Researcher: The target is a single-stranded DNA-binding protein from Ruminococcus, or possibly one domain of it: MLNKFMVTGRLTADPEIQTKGESRLCKFTIACDRPKRKGEENPETDFFNCTAWNRNADMIVDWFGKGDMVTLVGAVHINRFEKDGQKRSSTEVKVEEIHFNGGKKRENTAPTDSGYDNPYAGTEDDPLF

The starting binder is a nanobody: QVQLQESGGGLVQPGGSLRLSCAASGDDILILDAGWYRQAPGHQRELVAVKKGRKDAEYTESVKGRFTISRDNARKMVYLQMNSLKPEDTAVYYCNADLAFDYTITEEEYDYWGQGTQVTVSS

Predicted starting complex, target first:
């Protein structure tokens, strides 16, 4: 059955890797602002809880940090469970694809925080676009 | 068809320098994680240097301060700058990389190796 979700947003915190059995996972949240309406001081923001596994988990942790923009393709999973005798559910995006946002090659916009090596930034002022 | 091709090996005197290059061939690819390994005759292949994402590079202890790994996605290259070379650095050096196609990371792993380039350090 078709279950696809696509979103561009910013990580709300630095991602961390976890080990679960033989697998690695990364749980992270992205913030996606809704369009600002006239008269609003701030847009409404949607927060999407995401889970990445194995290679995708490694890549989230290795390439992205708090505030970085990412485009994800995945599937929406709704998990049902009980807590304190109450039925609950949680919604997560299972990450299937990670797209690097296209961008200008760095000349005057070098990775100023030095913790990140955007593959589109390149080196030596050699633009990709 | 994706290939990694090393170059820049050769014969060098102790204390000398070499710069190894690893070219990734293919359209619309990115080098995600990359590393250099080496294997001397009669020894197991060992990690020399690795660059994962935007993290700081990691090096085996015997090369720290002498070797530098770098990645250049504009040119689709991985480099190993080797300074202050010693006879014990003599080995075949292999490039290893994980690649993304169409600028997209998926769950499928793409782990590629080069054929190796000989580095010989002799007096």
């Amino acid at each position: 059955m078709l279950n696809k979700f696509m979103v561009t947003g910013r990580l709300t915190a630095d991602p961390e890797i976890q080990t679960k059995g033989e697998s690695r996972l990364c749980k992270f949240t992205i913030a996606c602002d809704r369009p600002k309406r006239k008269g609003e001081e701030n847009p409404e923001t949607d927060f999407f809880n995401c889970t990445a596994w194995n290679r995708n988990a490694d890549m989230i942790v290795d390439w992205f940090g708090k505030g970085d923009m990412v485009t994800l393709v995945g599937a929406v999973h709704i998990n049902r469970f009980e807590k304190d005798g109450q039925k609950r559910s949680s919604t997560e995006v299972k990450v299937e694809e990670i797209h690097f946002n296209g961008g200008k090659k760095r000349e005057n916009t070098a990775p100023t925080d030095s913790g990140y090596d955007n593959p589109y930034a390149g080196t030596e002022d050699d633009p990709l676009f | 068809q994706v290939q990694l091709q090393e170059s820049g090996g050769g014969l060098v005197q102790p204390g000398g320098s070499l710069r190894l290059s690893c070219a990734a061939s293919g359209d619309d690819i990115l080098i995600l994680d990359a590393g250099w390994y080496r294997q001397a005759p009669g020894h197991q292949r060992e990690l020399v240097a690795v660059k994962k994402g935007r993290k700081d590079a990691e090096y085996t202890e015997s090369v720290k301060g002498r070797f530098t790994i770098s990645r250049d996605n504009a040119r689709k290259m991985v480099y190993l700058q080797m300074n202050s070379l010693k006879p014990e650095d003599t080995a075949v050096y292999y490039c290893n990389a994980d690649l993304a196609f169409d600028y997209t990371i998926t769950e499928e792993e793409y782990d590629y190796w080069g054929q190796g380039t000989q580095v010989t350090v002799s007096s």

With each chain numbered sequentially, where do they meet?

Modeller: The site includes the target's helical R55, M59, D62 and W63, a strand carrying E97, I98 and H99, and F100 just beyond. The binder's CDR3 runs along the strand and around R55, CDR1 covers M59, W63 and F100, and CDR2 meets D62 and W63. All structures and binding effects here are computational predictions, with no experimental measurements behind them.

Researcher: What does R54H/T106L, in CDR2 and CDR3, do?

Modeller: It is predicted to bind worse. Binder R54 forms a salt bridge with target D68 and hydrogen bonds to the backbone of D62, W63 and D117, while binder T106 makes a backbone hydrogen bond to target R55. Histidine may lack arginine's reach, but the variant has no reliable placement to inspect.

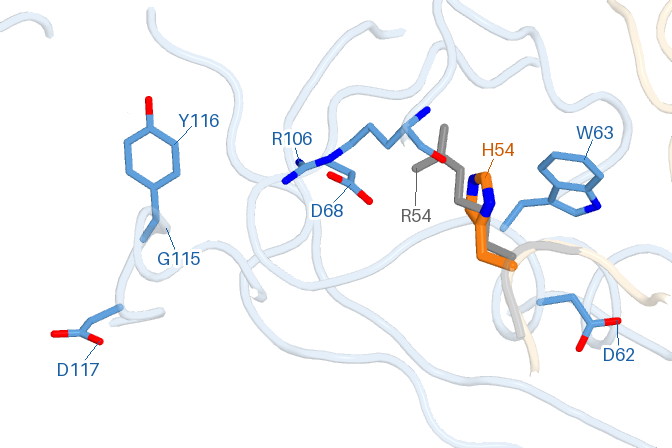
R54H near target D62, W63 and D68, with the old side chain gray, the new one orange and target residues blue. These views use one predicted model apiece and draw its polar contacts as dashes; the text follows the consensus of the predictions, so the two can differ.

Researcher: And L30F/I105L/T106D/E108Y, across CDR1 and CDR3?

Modeller: The calculation strongly disfavors it, and no convincing complex forms. In the parent sequence, L30 rests on target F100, I105 fits among target M59, I98 and F100, and T106 and E108 make backbone hydrogen bonds to target R55. New side-chain shapes could upset any of these.

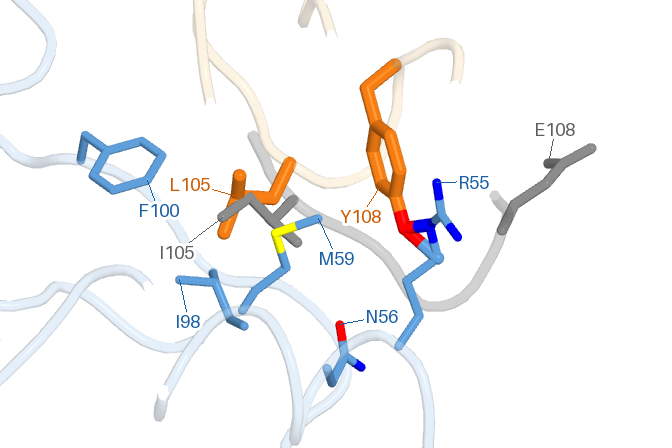
I105L and E108Y beside target R55, M59, I98 and F100.

Researcher: How about K52R/R54L in CDR2 with I105V in CDR3?

Modeller: This is a better predicted binder and becomes the parent sequence. Binder L54 gives up the salt bridge to target D68 but keeps the backbone bond with D62 and the packing on W63, whose ring suits a hydrophobic neighbor. Binder V105 retains isoleucine's contacts and adds target R55 as the binder shifts. Binder R52, like the lysine, only grazes target D62. The swaps share the credit.

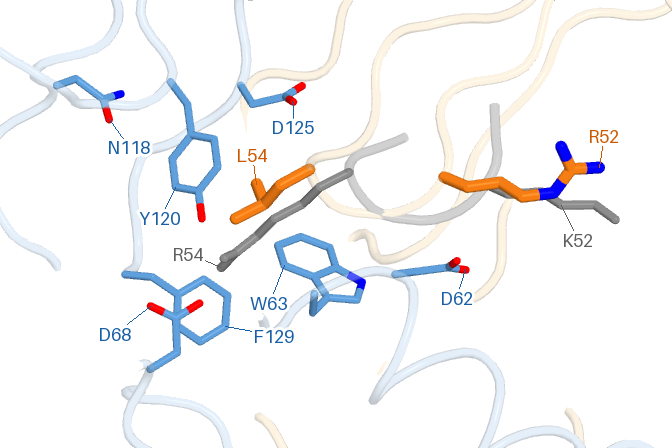
R54L and K52R near target D62, W63 and D68.

Researcher: What comes of A100Y/Y103Q/T104Y, all in CDR3?

Modeller: A much poorer predicted binder, with an uncertain position on the target. Binder A100 lies at the edge of target R55, Y103 pairs backbones with target F100, and T104 sits on target E97 and H99. Two new tyrosines may crowd the loop.

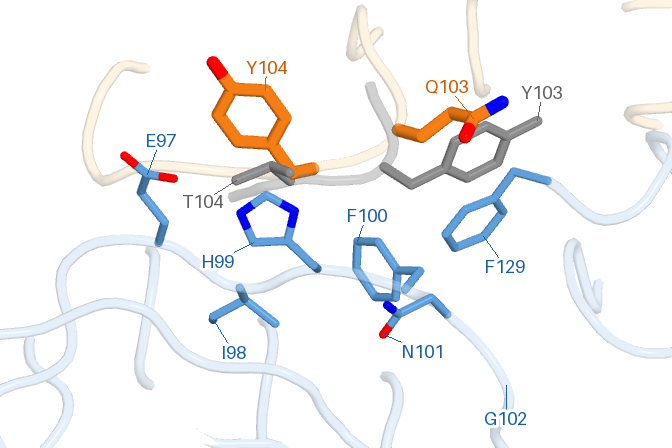
Y103Q and T104Y along target E97, H99 and F100.

Researcher: What about R52S/V105K/T106H?

Modeller: It is predicted to bind far worse and finds no dependable fit. Binder V105 nestles against target M59, I98 and F100, where a charged lysine would plausibly be costly. The swaps at binder 52 and 106, beside target D62 and R55, could also contribute.

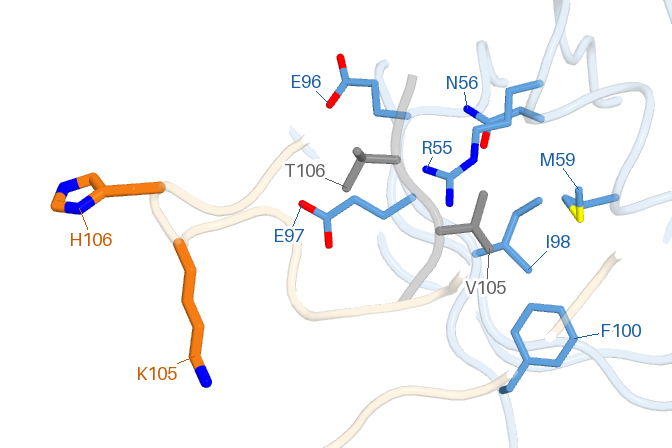
V105K and T106H laid onto the parent's pose, near target R55, M59, I98 and F100.

Researcher: And D33S in CDR1 with T106S/E108D?

Modeller: The calculation disfavors it. Serine at binder 33 removes a negative charge near target D62, and S106 and D108 keep their backbone bonds to target R55. However, the binder moves, and its K51 and R71 lose their links to target D125, which may outweigh any relief from repulsion.

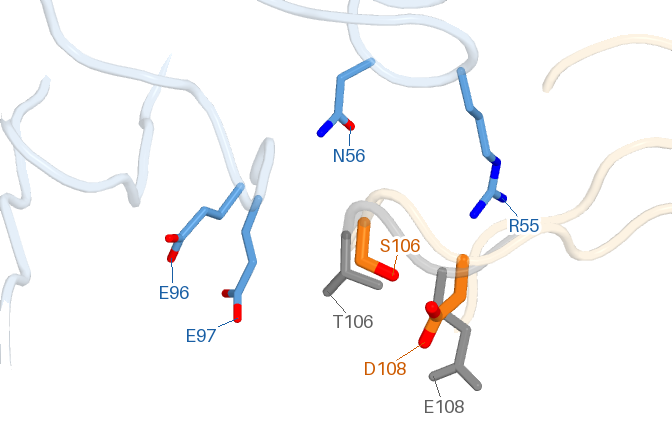
T106S and E108D near target R55, N56, E96 and E97.

Researcher: How does T104I/Y110I in CDR3 fare?

Modeller: It is favored by the calculation, so both swaps carry forward. Binder I104 lacks threonine's hydrogen bond to target H99 but still lies against E97 and H99, suggesting that nonpolar packing suffices. Binder I110 brushes target R55, where tyrosine had no lasting contact. Binder K51 loses its salt bridge to target D125 here too, so that loss need not be decisive.

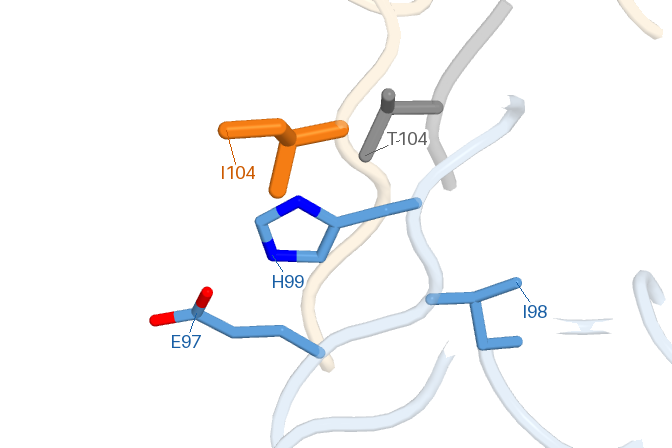
T104I against target E97, I98 and H99.

Researcher: What happens with D33L/D98A/I104F/V105T?

Modeller: Predicted binding is far worse, and the complex is poorly defined. Alanine cannot make binder D98's salt bridge to target R55, and threonine at binder 105 brings a hydroxyl to a hydrophobic patch. Either could hurt, as could the larger ring at binder 104.

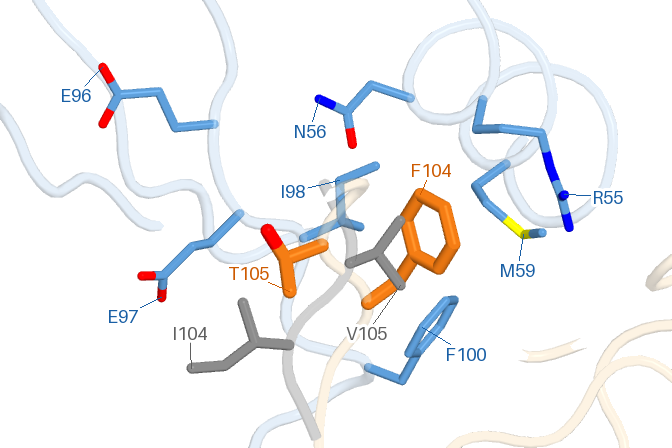
V105T and I104F near target M59, E97, I98 and F100.

Researcher: And L54M/Y59A in CDR2 with T106N?

Modeller: That is a poorer predicted binder. Binder M54 keeps leucine's contacts with target D62 and W63 but loses target R106, and binder 59 has no stable contact either way. In the shifted complex, binder N106 lacks the backbone bond to target R55, a possible cause.

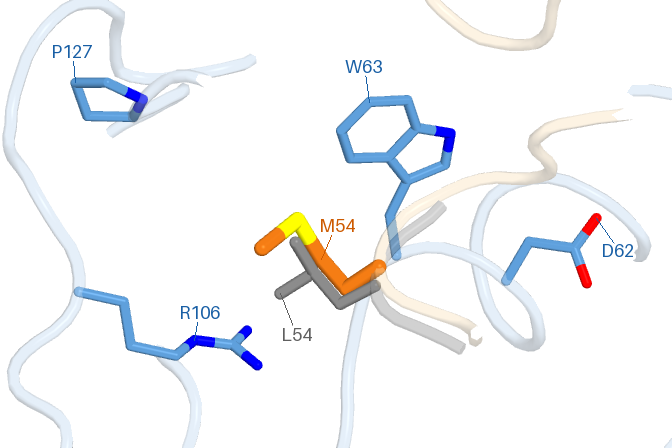
L54M near target D62, W63 and R106.

Researcher: What of R52N/K55T/Y59R, all in CDR2?

Modeller: It is heavily disfavored by the calculation, with no trustworthy binding mode. In the parent sequence, R52 lies against target D62, and K55 forms a salt bridge with it while touching target V61. Removing both positive charges beside that aspartate is a plausible explanation.

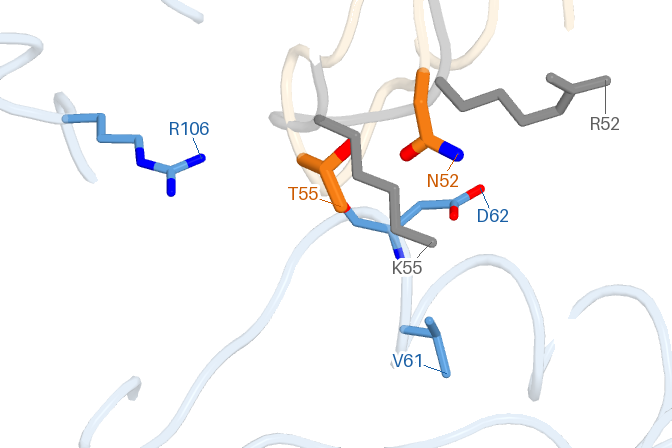
K55T and R52N laid onto the parent's pose, near target V61 and D62.

Researcher: How about R52Y/Y59N/D98N/E108D?

Modeller: The variant is predicted to bind worse. Binder N98 still touches target M59, but offers target R55 a neutral hydrogen bond in place of a salt bridge. Binder Y52 only skims target D62, while D108 keeps its backbone bond to target R55. Weaker charge pairing may be responsible.

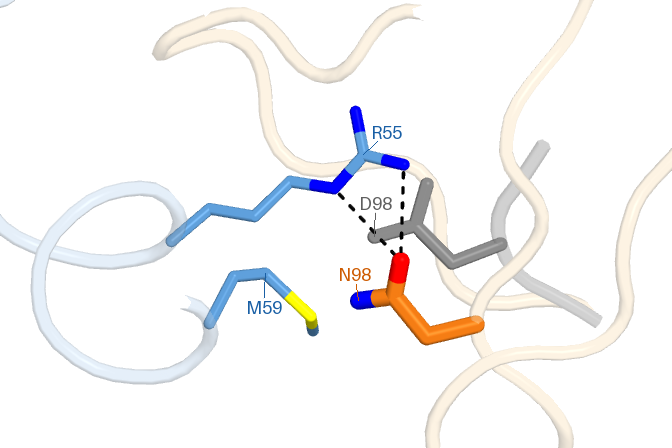
D98N beside target R55 and M59.

Researcher: And R52N/G53K/I104Y?

Modeller: It is a far poorer predicted binder and does not settle into a clear position. Binder G53 lies near target D62 and W63, perhaps without room for lysine. Binder 52 again loses its charge, and tyrosine may be too bulky against target E97 and H99.

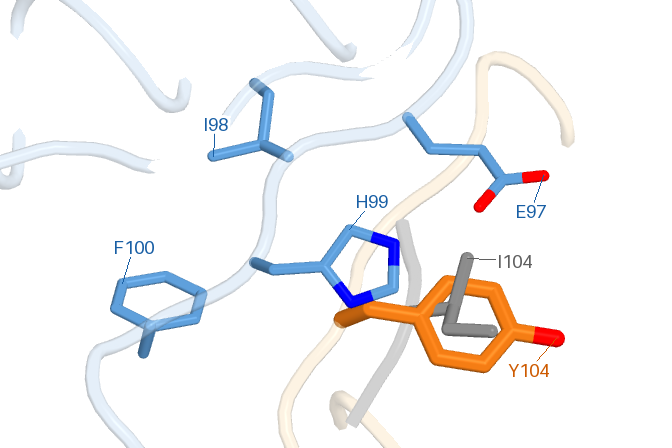
I104Y near target E97, I98, H99 and F100.

Researcher: What does L54R/V105I, restoring two starting residues, do?

Modeller: The calculation disfavors it. Binder R54 regains the salt bridge to target D68 and reaches Y116 and D117, while binder I105 loses valine's contact with target R55. The leucine and valine are preferred as a pair despite arginine's extra contacts, though their separate effects remain unknown.

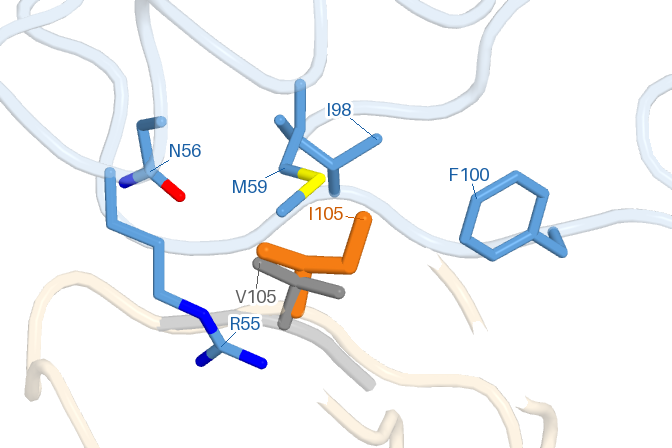
V105I among target R55, M59, I98 and F100.

Researcher: What about L32V/D33E in CDR1 with F101H/E109K in CDR3?

Modeller: This is predicted to bind better and becomes the parent sequence. As the binder shifts, its V32 keeps the packing on target M59, W63 and F100 and gains a backbone hydrogen bond to W63. Binder E33 no longer holds a like charge close to target D62, and K109 lies against target R55 despite both being positive. Binder 101 has no consistent contact before or after. A closer CDR1 fit and less repulsion at D62 may help, but no swap is isolated.

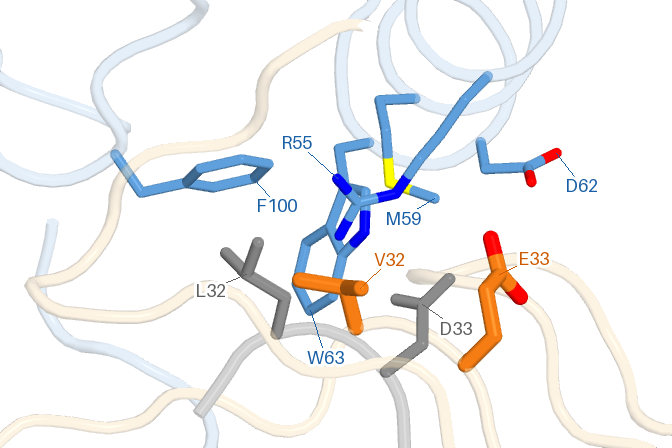
L32V and D33E near target M59, D62, W63 and F100.

Researcher: And L54Y/D98T?

Modeller: It is predicted to bind much worse, with no credible placement. Threonine removes the charge that binder D98 pairs with target R55, and tyrosine may not fit where binder L54 meets target W63.

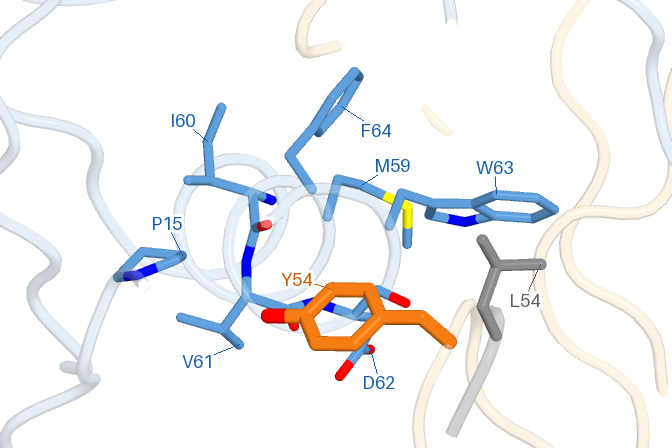
L54Y laid onto the parent's pose, near target V61, D62 and W63.

Researcher: How does L54R/I104V/V105I/T106S fare?

Modeller: The calculation strongly disfavors it. The binder shifts, yet its R54 still meets target D62 and W63, V104 and I105 still line the target strand, and S106 still bonds to target R55. These contacts do not explain so large a drop.

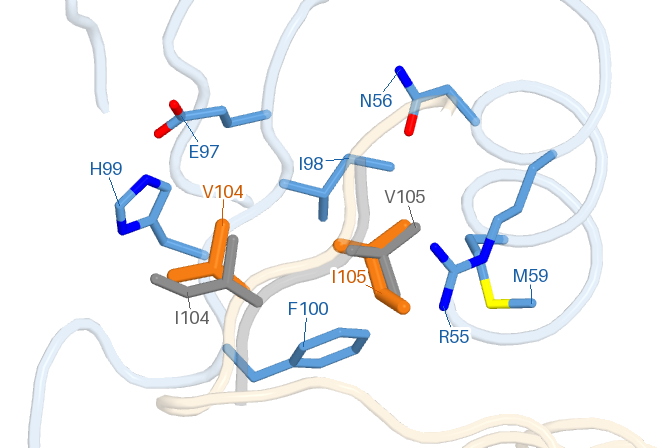
V105I and I104V near target M59, E97, I98 and H99.

Researcher: What about R52K/L99Y/A100V?

Modeller: It is a much poorer predicted binder. Binder K52 packs against target D62, Y99 keeps leucine's backbone bond to target R55, and V100 makes only glancing contacts. Binder V105 trades its packing on target R55 for I98, a small change that leaves the outcome largely unexplained.

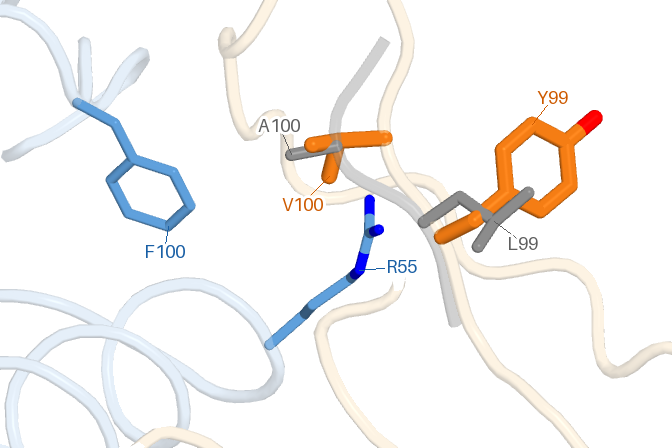
L99Y and A100V near target R55 and F100.

Researcher: Which design comes out best overall?

Modeller: The one combining K52R/R54L/I105V, T104I/Y110I and L32V/D33E/F101H/E109K. It is predicted to bind far better than the start, with a confidently modelled interface.

Its sequence is: QVQLQESGGGLVQPGGSLRLSCAASGDDILIVEAGWYRQAPGHQRELVAVKRGLKDAEYTESVKGRFTISRDNARKMVYLQMNSLKPEDTAVYYCNADLAHDYIVTEEKIDYWGQGTQVTVSS

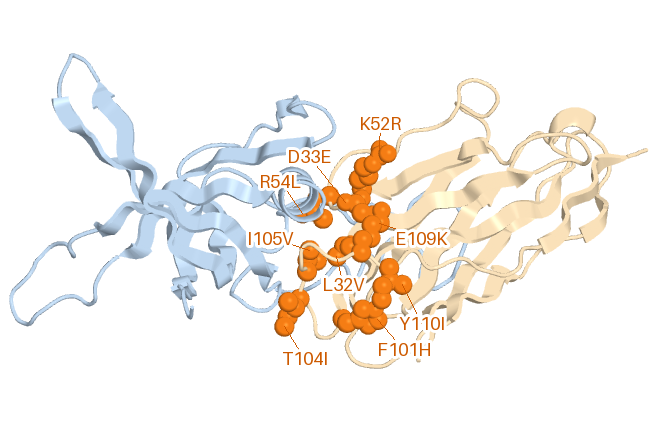
The final complex, with the target pale blue, the binder pale orange and side chains that differ from the start as orange spheres.

Researcher: So what does this target want from a binder?

Modeller: Every trial combines swaps, so the lessons are inferences. The predictions favor compact hydrophobic side chains on the target's M59, W63 and F100 patch, supplied by binder L30, V32, L54 and V105, with I104 over target E97 and H99. Backbone pairing joins binder 103 and 105 to target F100 and I98, and binder 54 to target D62.

They also favor surrounding target R55 with an aspartate at binder 98 and backbone bonds from L99, T106 and E108. Binder E107 pairs with target K94, and positive residues at binder 52 and 55 suit target D62.

The changes to avoid, all seen only in disfavored variants, are aromatic rings at binder 54 or 104, polar or charged residues at 105, loss of the charge at 98, and replacement of T106.